# Mutating a nanobody against the glycine cleavage system H protein

The target is a bacterial glycine cleavage system H protein: MNLPNDCLYTPADQWLRREGDVLTIGITEYGQNELGELVLVELPEAGTNVRAGASFGVVESVKSVSELVSPIAGKVVSSNEAVAGEPTLVNDSPFEEGWLVRIAIEGELPTGLMSPAAYAAFRKL

The starting nanobody, numbered sequentially along its chain, is: EVQLQASGGGFVQPGGSLRLSCAASGATSSNSTQGWFRQAPGKEREFVSAISGGGAPVHYYADSVKGRFTISRDNSKNTVYLQMNSLRAEDTATYYCAWIENDPDDDAKIYWGQGTQVTVSS

All structures and binding effects here are computed, and only experiments could confirm them.

1. Predicted binding after N to H at position 31, in CDR1, remains comparable to that of the incumbent, the best design so far. Binder N31 only grazes target T111 and G112, while the histidine ring rests against T111. Elsewhere, binder N102 loses a hydrogen bond to target S115 and the framework gains some packing. The starting design stays.

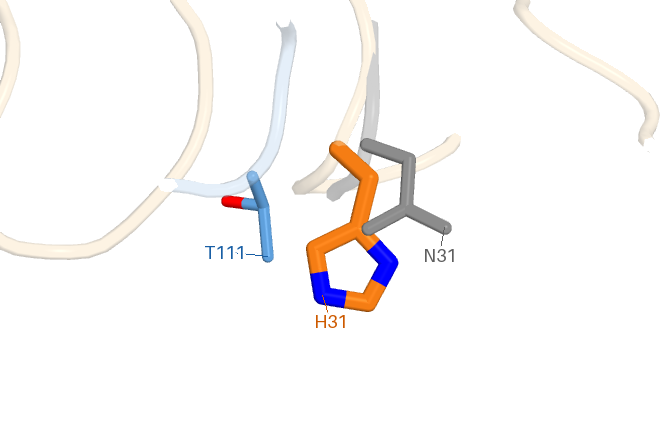
N to H at position 31 beside target T111, with the old side chain gray, the new one orange and target residues blue. In every panel, a dashed line is a polar contact in that particular model; the description keeps to bonds found in a majority of the models.

2. Changing I to Y at position 100, in CDR3, compromises predicted affinity. The isoleucine packs against target F122, whereas the tyrosine lies against target M114 and A118, and binder N102 again loses its bond to S115. A branched aliphatic group apparently fits beside F122 better than a long, flat ring.

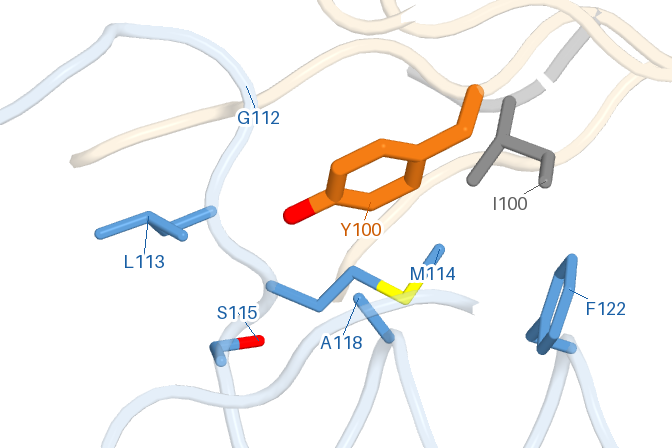
I to Y at position 100, near target M114, A118 and F122.

3. Relative to the incumbent, A to G at position 108, in CDR3, greatly strengthens the predicted association. The alanine packs on target A117 and A118; the glycine merely brushes these helical residues and A121. Binder D107 gains a hydrogen bond to target S115, and binder N102 trades its bonds to S115 and the L113 backbone for one to the G112 backbone. Glycine's small size or backbone freedom may let the loop settle better. This mutant becomes the incumbent.

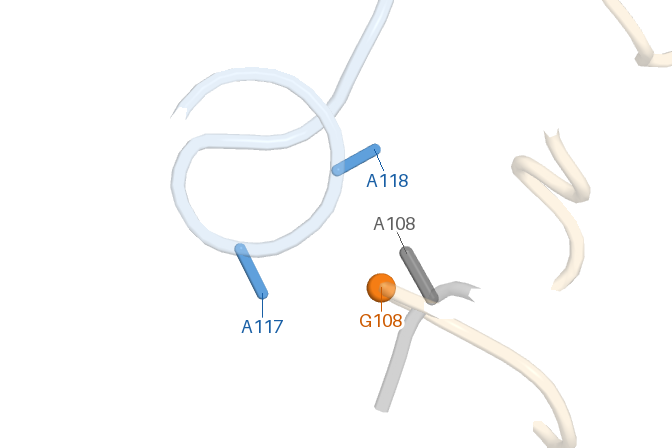
A to G at position 108, facing target A117 and A118.

4. Mutating D to S at position 107, in CDR3, weakens predicted affinity. The aspartate hydrogen-bonds to target S115 and packs on A117, while the serine makes no such bond and hardly reaches A117. The longer carboxylate side chain seems better able to reach the start of this helix.

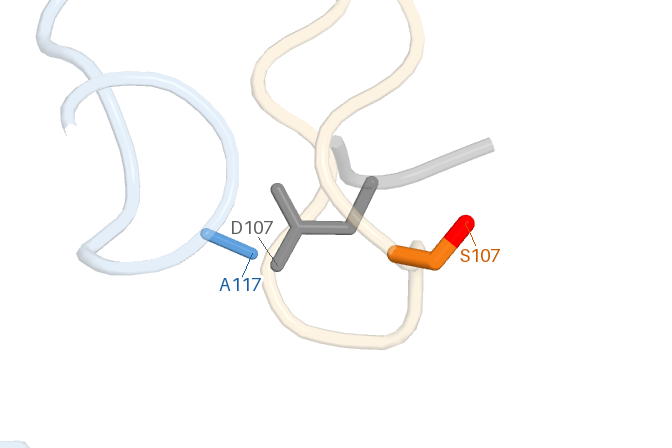
D to S at position 107 near target A117, with the old binder laid onto the new pose.

5. Predicted binding deteriorates after N to D at position 102, in CDR3. The asparagine hydrogen-bonds to the backbone of target G112, but the aspartate only packs there. An amide can donate a hydrogen bond to a backbone carbonyl and a carboxylate cannot, which probably explains the loss.

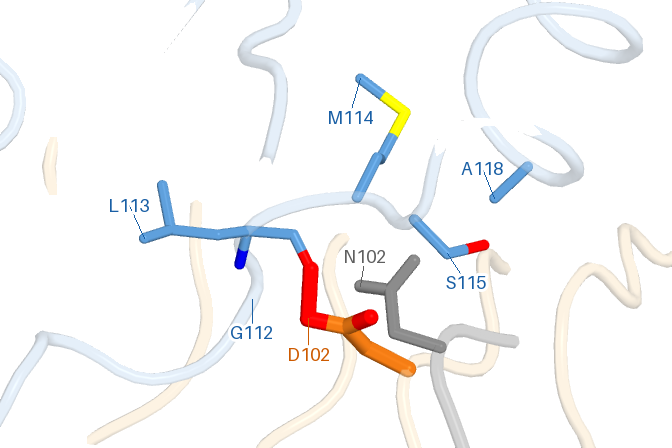
N to D at position 102, alongside target G112 to S115.

6. Combining G to H at position 54, in CDR2, with I to W at position 110, in CDR3, compromises predicted affinity. Binder H54 keeps the backbone hydrogen bond to target T111, and binder W110 packs on target A121 and F122 as the isoleucine does. Neither larger residue finds a new partner, but the contacts do not explain the decline, and neither mutation can be singled out.

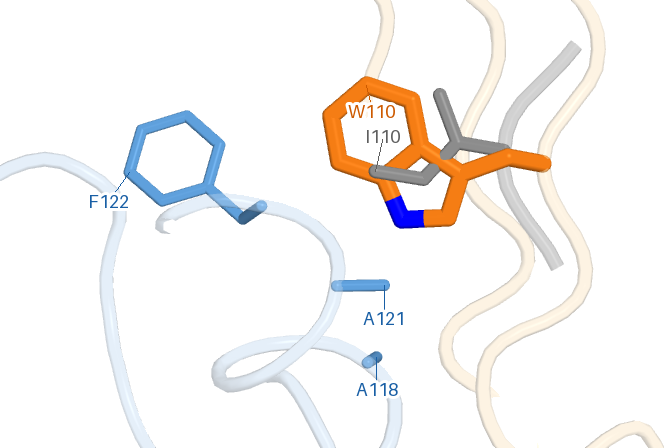
I to W at position 110, near target A118, A121 and F122.

7. Relative to the incumbent, G to S at position 108 weakens the predicted association. Unlike glycine, the serine hydrogen-bonds to target S115 and packs on A118. However, binder D107 loses its own bond to S115, and binder N102 switches from the target's G112 backbone to L113. The side chain may unsettle the surrounding loop.

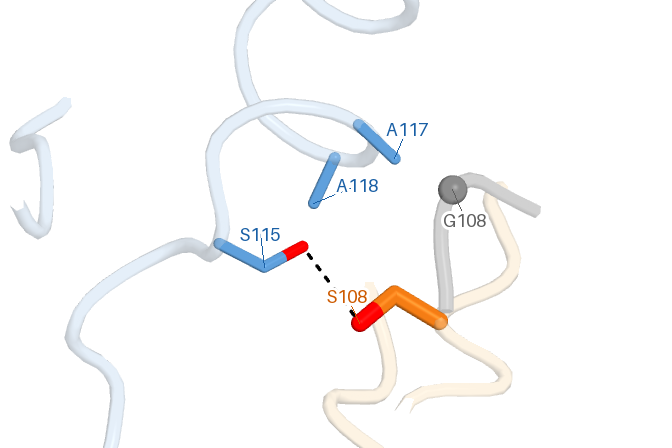
G to S at position 108, near target S115, A117 and A118.

8. Mutating V to Y at position 58, in CDR2, sharply weakens predicted affinity. The valine packs against target loop residues A52 and P71. With tyrosine, no reliable binding arrangement emerges, so its contacts are uncertain. The ring may simply be too large for this spot.

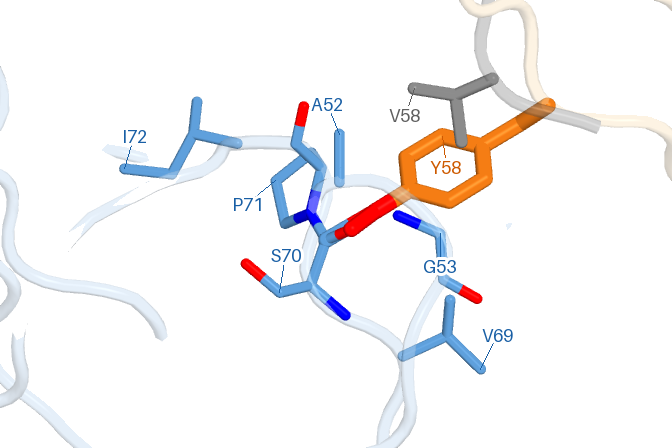
V to Y at position 58, near target A52, G53 and P71.

9. Predicted binding remains comparable after N to Y at position 31. In the incumbent, N31 packs on target T111 and hydrogen-bonds to the G112 backbone. The tyrosine keeps only the packing, and binder D107 loses its bond to target S115. As with histidine, a ring seems tolerated here without benefit, and N31 stays.

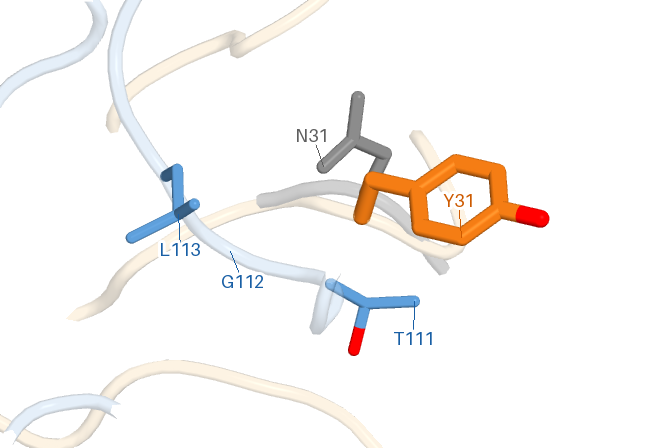
N to Y at position 31, beside target T111 and G112.

10. Changing S to G at position 32, in CDR1, compromises predicted affinity. The serine scarcely meets target G112, and the glycine is similarly marginal near T111 and G112. Binder G53 gains a backbone hydrogen bond with target T111, while binder D107 loses its bond to S115. These contacts offer no clear explanation, though glycine may loosen CDR1.

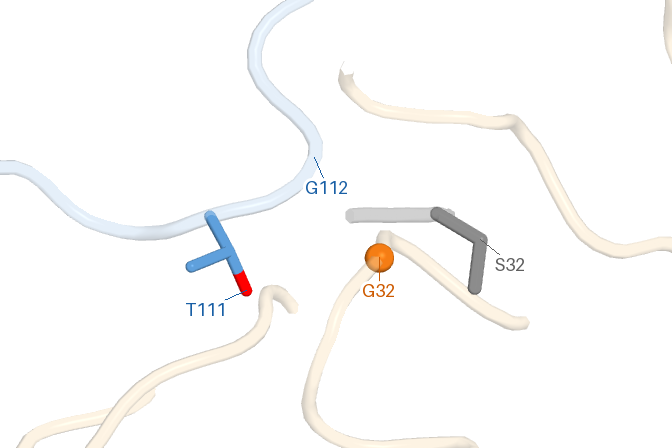
S to G at position 32, near target T111 and G112.

11. Relative to the incumbent, T to W at position 33, in CDR1, together with N to L at position 102 greatly weakens the predicted association. The tryptophan keeps the threonine's hydrogen bond to the target G112 backbone and its packing on M114, and also presses on P11 and G112. The leucine packs on G112 and M114 but loses the asparagine's hydrogen bond. Binder G54, V58 and I110 lose contacts with target T111, P71 and F122, respectively. Added bulk may shift the whole binder, although the two mutations cannot be separated.

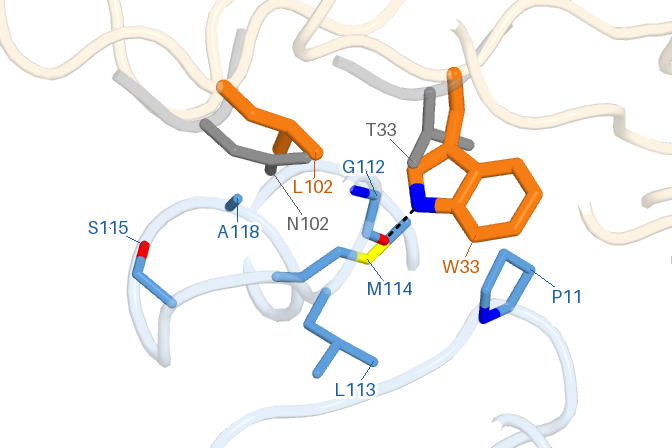
T to W at position 33 and N to L at position 102, near target P11, G112 and M114.

12. Mutating T to V at position 33 improves predicted affinity. Valine has nearly threonine's shape, with a methyl in place of the hydroxyl. It gives up the hydrogen bond to target G112 and packs on both G112 and M114. Binder N102 now bonds to the target L113 backbone instead of G112 and packs on M114, while binder G53 gains a backbone bond with T111. A compact nonpolar group appears to suit the neighboring methionine. This mutant becomes the incumbent.

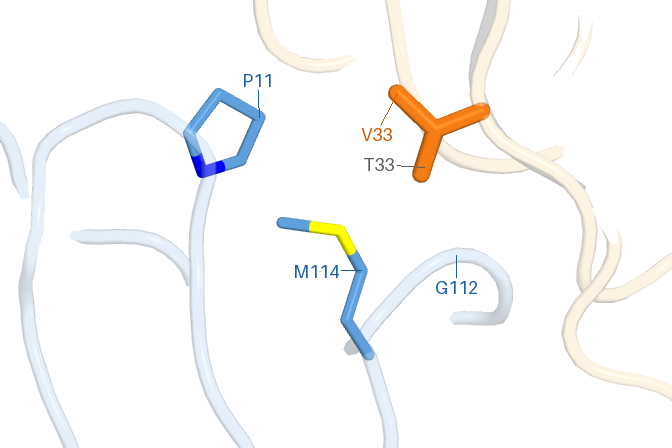
T to V at position 33, near target P11, G112 and M114.

13. Predicted binding again deteriorates after S to G at position 32, now in the V33 background. The serine's faint contact with target G112 gives way to no consistent contact at all. A repeated loss at a position so marginal to the interface suggests that serine helps shape CDR1.

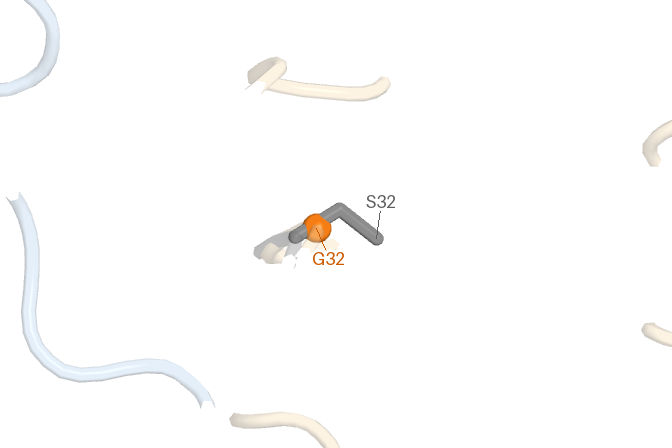
S to G at position 32, with no target residue close enough to be drawn.

14. Changing G to D at position 108 severely compromises predicted affinity. Where glycine only skims the helix, aspartate hydrogen-bonds to target S115 and packs on A118. Yet binder S52, G53 and N102 lose contacts with target G112, T111 and M114, respectively. A side chain again seems to disturb the fit, and a negative charge next to binder D107 may add to the cost.

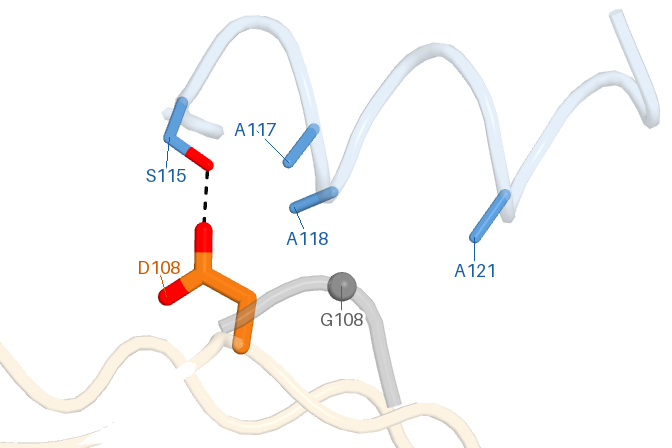
G to D at position 108, near target S115, A117, A118 and A121.

15. Relative to the incumbent, Q to E at position 34, in CDR1, together with S to A at position 52, in CDR2, strengthens the predicted association. Neither residue at binder position 34 contacts the target consistently, and both residues at position 52 pack on target G112. Binder G53 even loses its backbone bond with T111. The contacts leave the gain unexplained, and neither mutation can take sole credit. Both pass into the new incumbent.

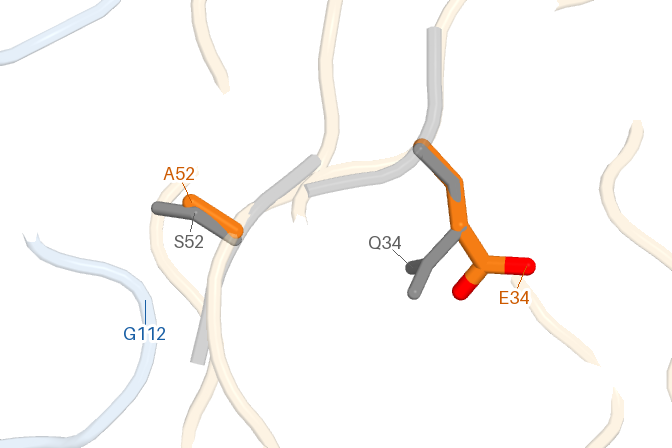
S to A at position 52 and Q to E at position 34, with target G112.

16. Reverting A to S at position 52 and G to A at position 108 weakens predicted affinity. Binder position 52 packs on target G112 either way. Binder A108 restores firmer packing on target A117 and A118, while binder S30 loses a backbone hydrogen bond to T111. The result agrees with the preference for glycine at position 108 but does not isolate the effect of position 52.

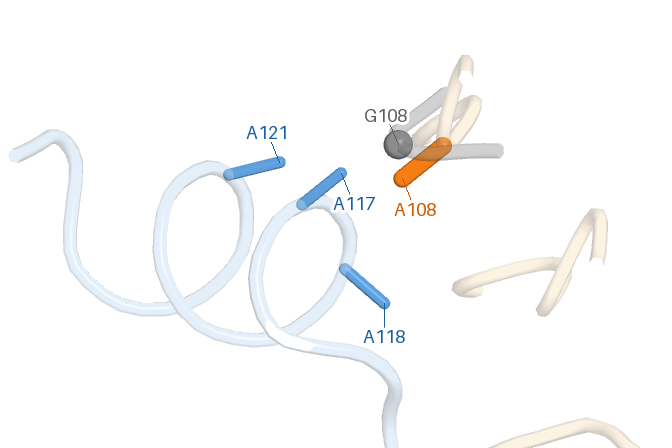
G to A at position 108, facing target A117, A118 and A121.

17. Predicted binding deteriorates after G to L at position 108. Leucine packs on target A117, A118 and A121, which glycine only brushes. Small, polar, charged and bulky nonpolar side chains have now all fared worse than glycine, suggesting that the loop needs clearance or an unusual backbone conformation here.

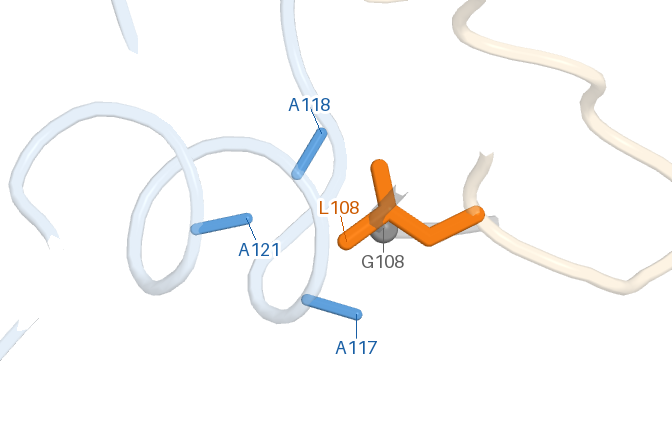
G to L at position 108, facing target A117, A118 and A121.

18. Changing G to A at position 54 leaves predicted affinity essentially unaltered. The hydrogen bond to target T111 comes from the binder's backbone and survives the added methyl, and binder N102 gains a bond to target S115. The position seems to tolerate a small side chain, and the incumbent stays.

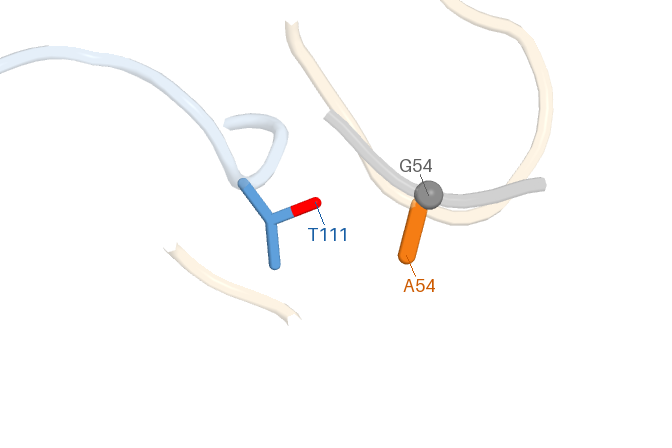
G to A at position 54, beside target T111.

The best design is mutant 15, which carries V33, E34, A52 and G108. It is predicted to bind far better than the starting nanobody, through a confidently modelled interface.

Its sequence is: EVQLQASGGGFVQPGGSLRLSCAASGATSSNSVEGWFRQAPGKEREFVSAIAGGGAPVHYYADSVKGRFTISRDNSKNTVYLQMNSLRAEDTATYYCAWIENDPDDDGKIYWGQGTQVTVSS

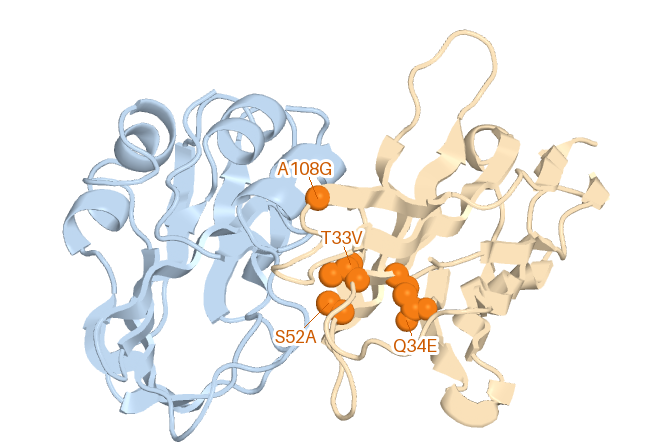
The whole final complex, with the target pale blue, the binder pale orange and side chains that differ from the start as orange spheres.

The predictions favor compact residues and well-placed hydrogen bonds along the target's T111 to S115 loop. The backbones of binder S30 and G54 bond to T111, while binder V33 and A52 pack on G112, with V33 also meeting M114. Binder position 102 prefers an amide that can bond to this loop's backbone, and position 107 prefers aspartate reaching target S115. Against the following helix, the predictions favor glycine at binder position 108 and isoleucine at positions 100 and 110, facing target F122 and A121. The framework supplies contacts that no mutant tests: binder F37 and F47 on target F122, F47 and Y60 around target P11, and D63 bonded to target S66.

The predictions disfavor any side chain tried at binder position 108, tyrosine at 58 or 100, aspartate at 102, serine at 107 and glycine at 32. Both pairs of bulkier replacements, at 33 with 102 and at 54 with 110, also fare worse. On this surface, a close fit appears to matter more than added bulk.